Nanobody substitutions against an Arthrobacter oryzae Hpt domain-containing protein

The target was an Hpt domain-containing protein from Arthrobacter oryzae, with this sequence: MAGRPGETVLDAAVLIDLADQMQSDALARKFALKFVDLLQPRHDRILATLGKGDIRAALDAVLSLKVNARMVGAFVVEQTCQALQRCVLDGDNPAAARYAQELPRDIDDVKDAIAELLTGALHRGTPVRDSVHPMPPRGGSGAYTRQAVTPAL

The starting nanobody, numbered sequentially along its chain, was: QVQLVETGGGLVQAGGSLRLSCAASGRTFGLAAMAWFRQAPGTEREFVALIRLSGRTKYADSVKGRFVISRDNDKNMAYLQMNSLKSEDTAIYYCGATHLYSTSGSRSPSFYSYWGQGTQVTVSS

Predicted starting complex, target first:
Amino acid sequence: MAGRPGETVLDAAVLIDLADQMQSDALARKFALKFVDLLQPRHDRILATLGKGDIRAALDAVLSLKVNARMVGAFVVEQTCQALQRCVLDGDNPAAARYAQELPRDIDDVKDAIAELLTGALHRGTPVRDSVHPMPPRGGSGAYTRQAVTPAL
Amino acid sequence: QVQLVETGGGLVQAGGSLRLSCAASGRTFGLAAMAWFRQAPGTEREFVALIRLSGRTKYADSVKGRFVISRDNDKNMAYLQMNSLKSEDTAIYYCGATHLYSTSGSRSPSFYSYWGQGTQVTVSS
Repeated sequence: MAGRPGETVLDAAVLIDLADQMQSDALARKFALKFVDLLQPRHDRILATLGKGDIRAALDAVLSLKVNARMVGAFVVEQTCQALQRCVLDGDNPAAARYAQELPRDIDDVKDAIAELLTGALHRGTPVRDSVHPMPPRGGSGAYTRQAVTPAL
Repeated sequence: QVQLVETGGGLVQAGGSLRLSCAASGRTFGLAAMAWFRQAPGTEREFVALIRLSGRTKYADSVKGRFVISRDNDKNMAYLQMNSLKSEDTAIYYCGATHLYSTSGSRSPSFYSYWGQGTQVTVSS
């Protein structure tokens, strides 16, 4: 089940694999927390650029969120951004607005999943976290979808 | 890689109880959900219960009120307490685990990447 993007909020394996590649659980955790911190500013930029009708800036804003969501395994956000990007390119403003309005729900779901992962890791990461490979912080494919497992760091 | 091993199956009389255990080993960090499925001969694997890392649970309607899933995250164990067993509960019970967080797909066997070998539960009348 390769992290079917439409069904997967988060694939924690993406962050686990990143931590292995970085040999640092702490760096992967920090990466996931930074992604969460930037969700609201990135969503705000999408809304602002769409509202101005600035197509190039809107595509940049959407791409920024899409790529970062893929890098942490937040496939529901990536997929909504993909659909939004298509609507903007096609000039379908009503559809673009609808997808932009789905983002808050997707963002909330991703925040909850990442929080659950990090809370669990802080309580249970010990056997893996402090061995040879420091563990990632939190981190859902939806399937270890292979396109989402990118050594992004 | 995660390995799952089920224990606790066996033969029990209708109305009786049984407790299944599932031990996870290997890269158990980030197991978002652990679940029990069951399969009787000639059928597809059927969802029984799941438990998320947070402790949130879901049950199949056929087992609600009779089965209780629990999880010890420090030991990487999941348990299925099965009470008031019926002959229709006879099946091979499989433990599954996944790193995936989902809004709706977690009851499907395809959502789980890791499986144990299964343990037989037989309920006699």

All structures and binding effects described here were computed, and none was measured in a laboratory.

We began in CDR3 with Y101L. The tyrosine lay against target L10, A113, E116 and L117, while its backbone hydrogen-bonded to that of target V9 and L10. The substitution was predicted to be damaging. Leucine kept the backbone bonds but lost L117, and the nanobody moved, drawing its L53 away from target E116. Leucine was probably too small to fill the site.

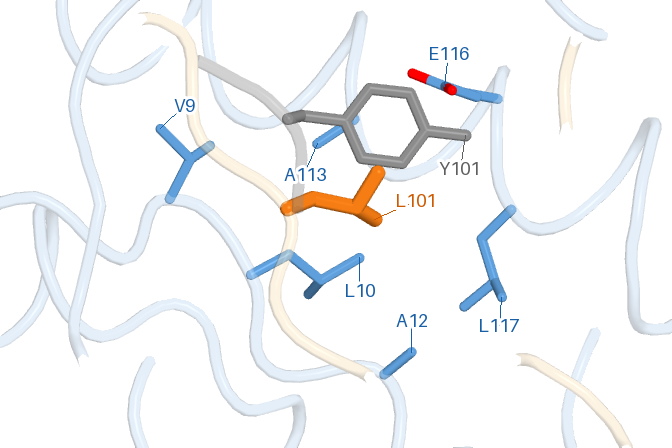
Y101L beside target L10, A113, E116 and L117, with the old side chain gray, the new one orange and target residues blue. These views use one predicted model apiece and draw its polar contacts as dashes; the description keeps to bonds found in a majority of the models.

Y101H put a different ring in place of that same tyrosine, and it scored below the starting design. Histidine made a hydrogen bond to target E116, but it too lost L117, and the binder repositioned. A small polar ring seemed a poor match for this largely nonpolar patch.

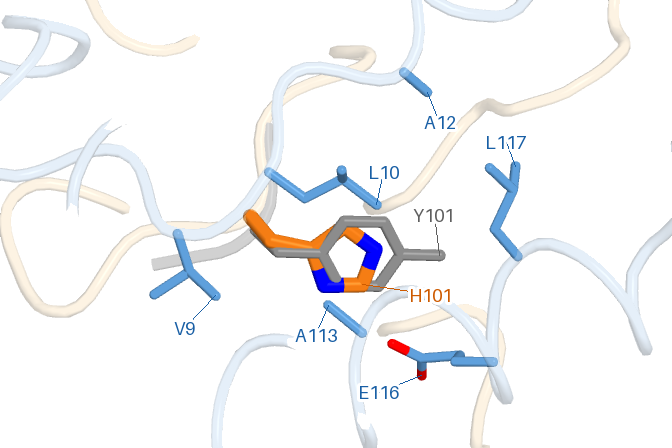
Y101H with target L10, A113, E116 and L117.

S110V changed a CDR3 serine that only grazed target M1 and R4. It was predicted to be tolerated, with no clear gain, and was not kept. Valine merely brushed target G3, although the binder's F111 picked up contact with target E7. The position was probably too peripheral for this exchange to matter.

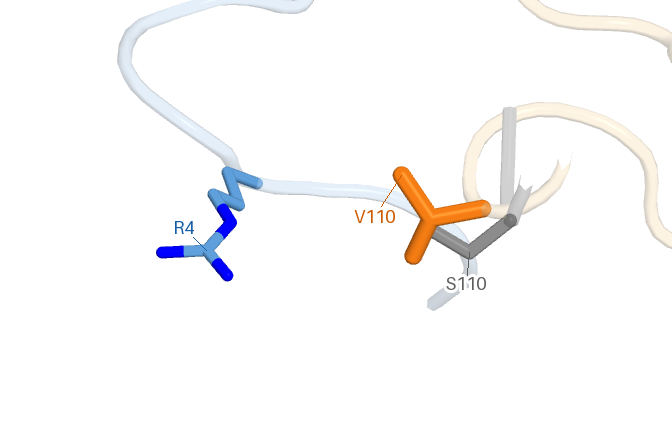
S110V near target R4.

Y101F removed the hydroxyl from the tyrosine lying against target L10, A113, E116 and L117. Computed binding went up, and this became the working design. Phenylalanine retained all those contacts and the backbone bonds, so the contacts alone did not explain the gain. Taken with leucine and histidine, it suggested that the site preferred a large nonpolar ring and had no use for a hydroxyl, which is costly to take out of water.

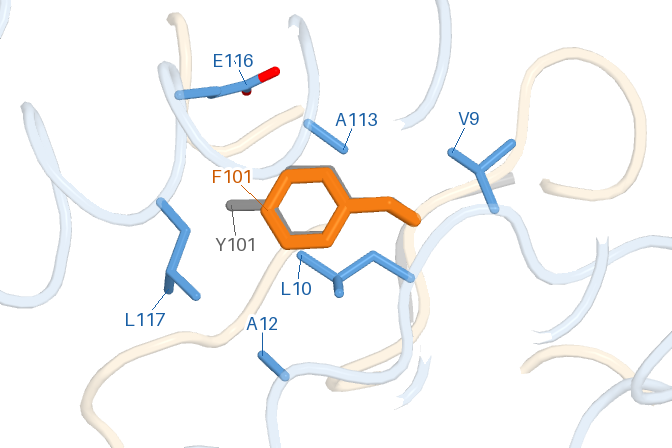
Y101F with target V9, L10, A113, E116 and L117.

In CDR2, L53R replaced a leucine resting against target E116. The modelled interaction got much weaker. Arginine formed no salt bridge with E116 and only skimmed it and target L117, G120 and A121, while the binder settled differently. This stretch of helix probably suited a compact hydrophobic group better than a long charged one.

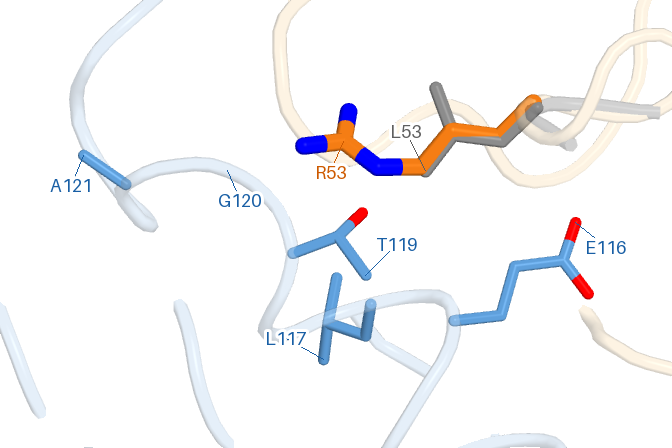
L53R near target E116, L117, G120 and A121, with the old binder overlaid on the new pose.

L100P altered the CDR3 leucine that touched target A2 and D11. It was computed to be highly unfavorable. The complex could not be placed reliably, so no new contacts could be read. Proline may have distorted the backbone between binder residues 99 and 101, both of which hydrogen-bonded to the target's main chain.

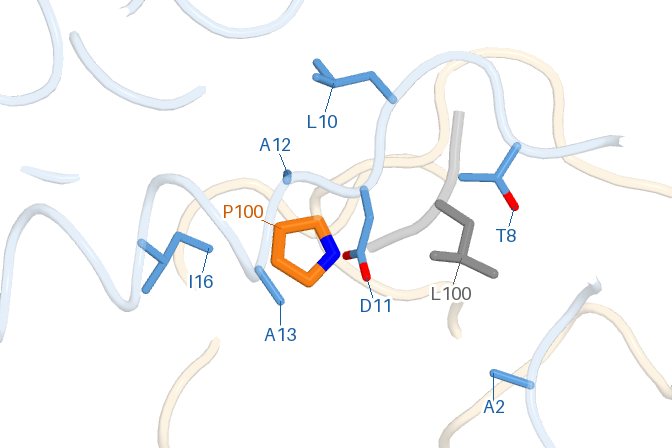
L100P near target A2, T8 and D11, with the variant overlaid on the earlier design's pose.

F29H/S54A changed two loops. In CDR1, F29 touched target I16 and A121; in CDR2, S54 touched target E116 and hydrogen-bonded to it through both side chain and backbone. The pair was predicted to be advantageous and joined Y101F in the working design. Histidine kept the old contacts and added hydrogen bonds to target R124 and the backbone of A121. Alanine gave up the side-chain bond but held the backbone one. The new polar contacts may have helped, but neither substitution could be credited alone.

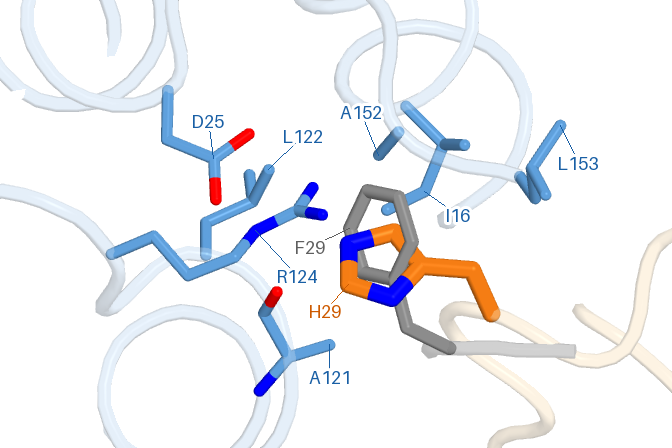
F29H with target I16, A121 and R124.

S102T added a methyl group to a CDR3 serine that hydrogen-bonded to the backbone of target E7. Computed binding stayed about level, and we kept the serine. Threonine made the same bond, so the hydroxyl apparently served equally well on either residue.

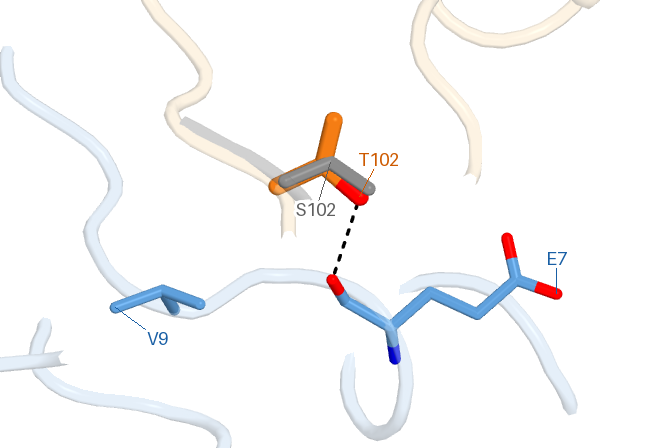
S102T with target E7 and V9, the old binder overlaid on the new pose.

T103F/S113F brought aromatic rings into CDR3, where T103 touched target D109 and S113 lay just within reach of target M1 and A2. This design scored far below the working design. F103 met target V9 and D109 and F113 met target A2, but the binder was displaced. The extra bulk may have disturbed the fit, though we could not tell which ring was responsible.

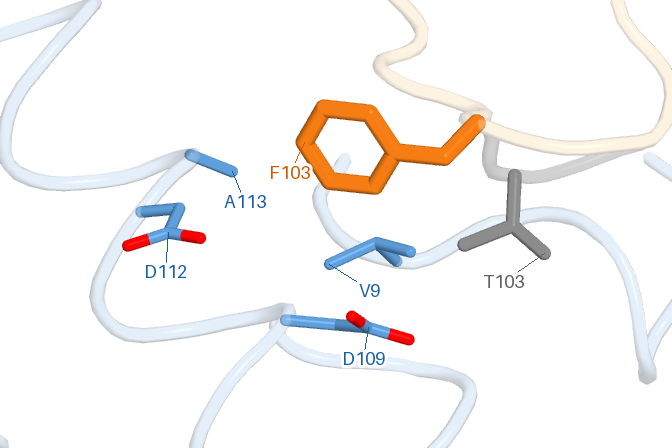
T103F with target V9 and D109, the old binder overlaid on the new pose.

A54P replaced the CDR2 alanine that touched target E116 and bonded to it through the backbone. Computed binding went down sharply. Proline still touched E116, but the backbone bonds to it from binder positions 53 and 54 both disappeared, and the nanobody reoriented. Proline has no amide hydrogen to donate, which probably explained why it could not stand in for serine or alanine.

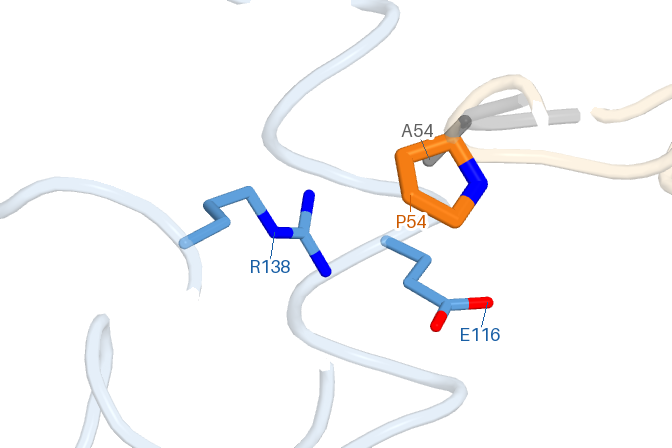
A54P with target E116.

R27E reversed the charge of a CDR1 arginine that formed salt bridges with target D17 and D20. The prediction was that this was severely damaging. Glutamate found no lasting partner on the target, presumably because the acidic helix face that attracted arginine repelled it.

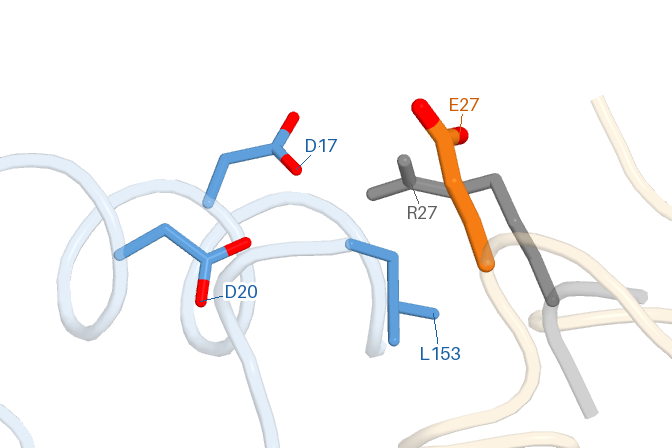
R27E near target D17 and D20.

S110E/F111Y altered neighboring CDR3 residues with faint contacts, S110 to target A2 and G3, and F111 to target G3, E7 and T8. The modelled interaction got weaker. E110 formed a salt bridge with target R4, and Y111 lay against G3 and E7. However, the binder moved, H29 lost its bond to target A121, and R52 fitted less closely against target E116. Gains at the edge may have come at the expense of the main interface.

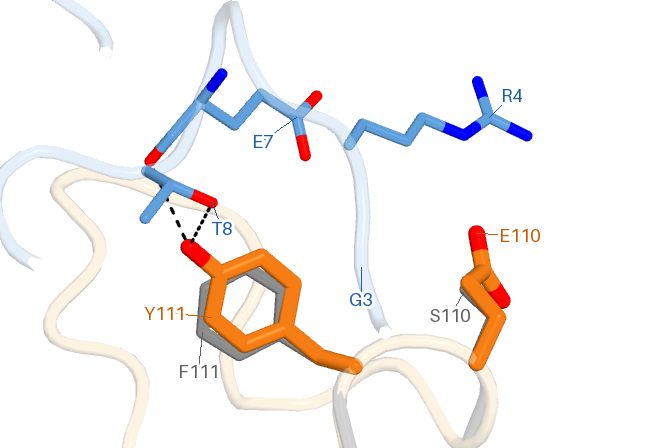
S110E/F111Y with target G3, R4, E7 and T8, the old binder overlaid on the new pose.

R52H/F111G changed the CDR2 arginine that lay against target E116 in a salt bridge, along with the phenylalanine loosely near target G3, E7 and T8. The combination was computed to be very unfavorable. Histidine scarcely reached E116, glycine only grazed target A2, and the binder's H29 again lost its bond to target A121. The missing salt bridge was a plausible cause, but removing the ring could also have loosened CDR3.

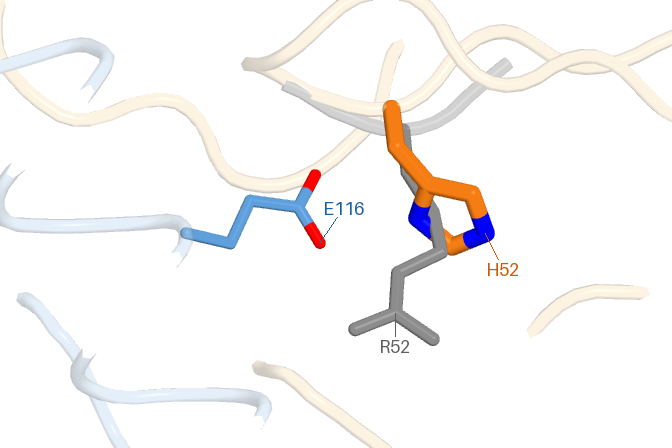
R52H with target E116.

H29R revisited CDR1, where histidine touched target I16 and A121 and hydrogen-bonded to R124 and the A121 backbone. The modelled interaction got stronger, and arginine entered the working design. It kept the I16 contact and the A121 backbone bond while adding salt bridges to target D20 and D25. Reaching those acids apparently outweighed losing the bond to R124 and sitting near its positive charge.

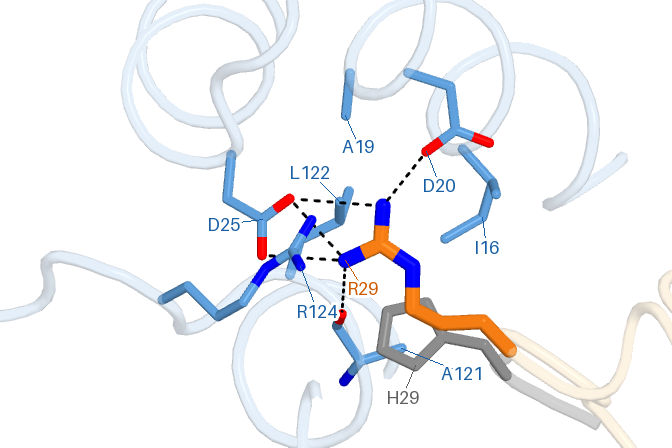
H29R with target I16, D20, D25, A121 and R124.

T28A trimmed a CDR1 threonine that had no persistent contact with the target. The substitution was predicted to be tolerated, without benefit, and was set aside. Alanine found no partner either, consistent with a side chain outside the interface, though the binder's F111 lost contact with target G3.

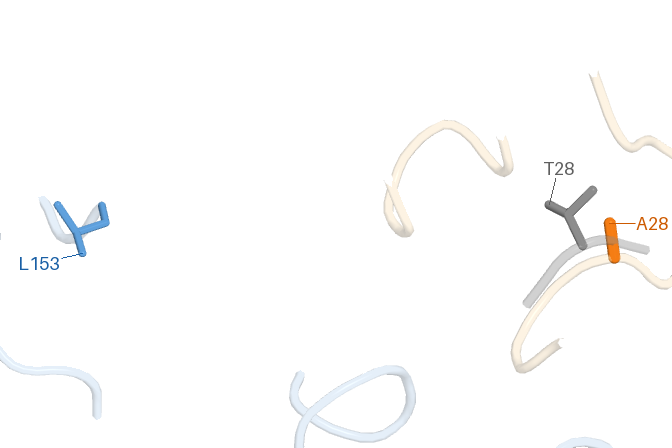
T28A near target L153.

G30N/L53D changed a CDR1 glycine lightly touching target A12, I16, L117 and A121, and the CDR2 leucine that lay against target E116, L117 and G120 with a backbone bond to E116. It scored well below the working design. N30 touched target A13 and I16 and hydrogen-bonded to D17, while D53 bonded to the target's A121 backbone and formed a salt bridge with R124. Yet binder positions 53 and 54 lost their backbone bonds to E116, and R29 lost its bond to A121. A charge at 53 may again have been unsuitable, but asparagine could also have crowded the interface.

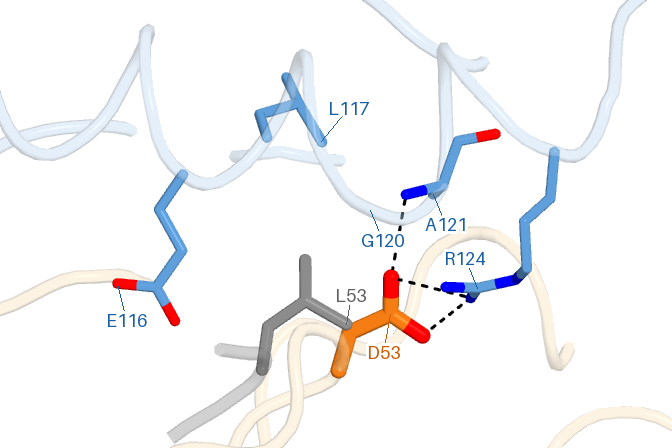
L53D with target E116, L117, G120, A121 and R124.

The best design overall carried F29R/S54A/Y101F. It scored far above the start in predicted binding, with a confidently modelled interface, and its sequence was: QVQLVETGGGLVQAGGSLRLSCAASGRTRGLAAMAWFRQAPGTEREFVALIRLAGRTKYADSVKGRFVISRDNDKNMAYLQMNSLKSEDTAIYYCGATHLFSTSGSRSPSFYSYWGQGTQVTVSS

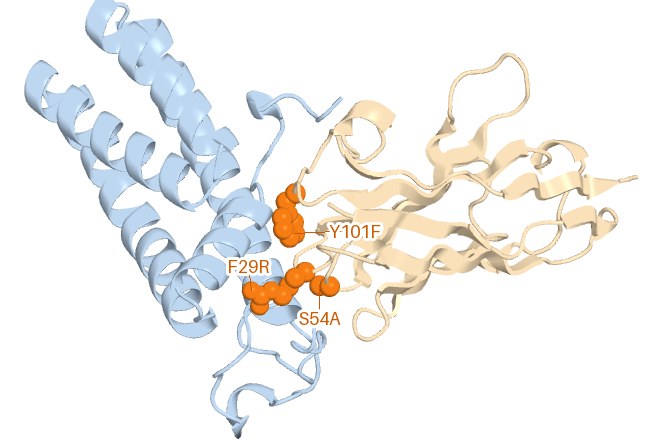
The final complex, with the target pale blue, the binder pale orange and side chains differing from the start as orange spheres.

Taken together, the predictions favored a CDR3 whose backbone at 99 and 101 paired with target V9, L10 and A12, with phenylalanine at 101 covering L10, A113, E116 and L117. In CDR1 they favored arginines at 27 and 29, facing the target's acidic D17, D20 and D25. In CDR2 they favored holding target E116 with arginine at 52, hydrophobic leucine at 53 and a small residue at 54 able to donate a backbone hydrogen bond. Modest changes at binder positions 28, 102 and 110 made little difference.

The substitutions to avoid, by these predictions, were proline at 54 or 100, a negative charge at 27, a charged residue at 53, and leucine or histidine at 101. Paired aromatic rings at 103 and 113 were also disfavored, and new peripheral contacts did not compensate for loosening the hold on target E116 and A121.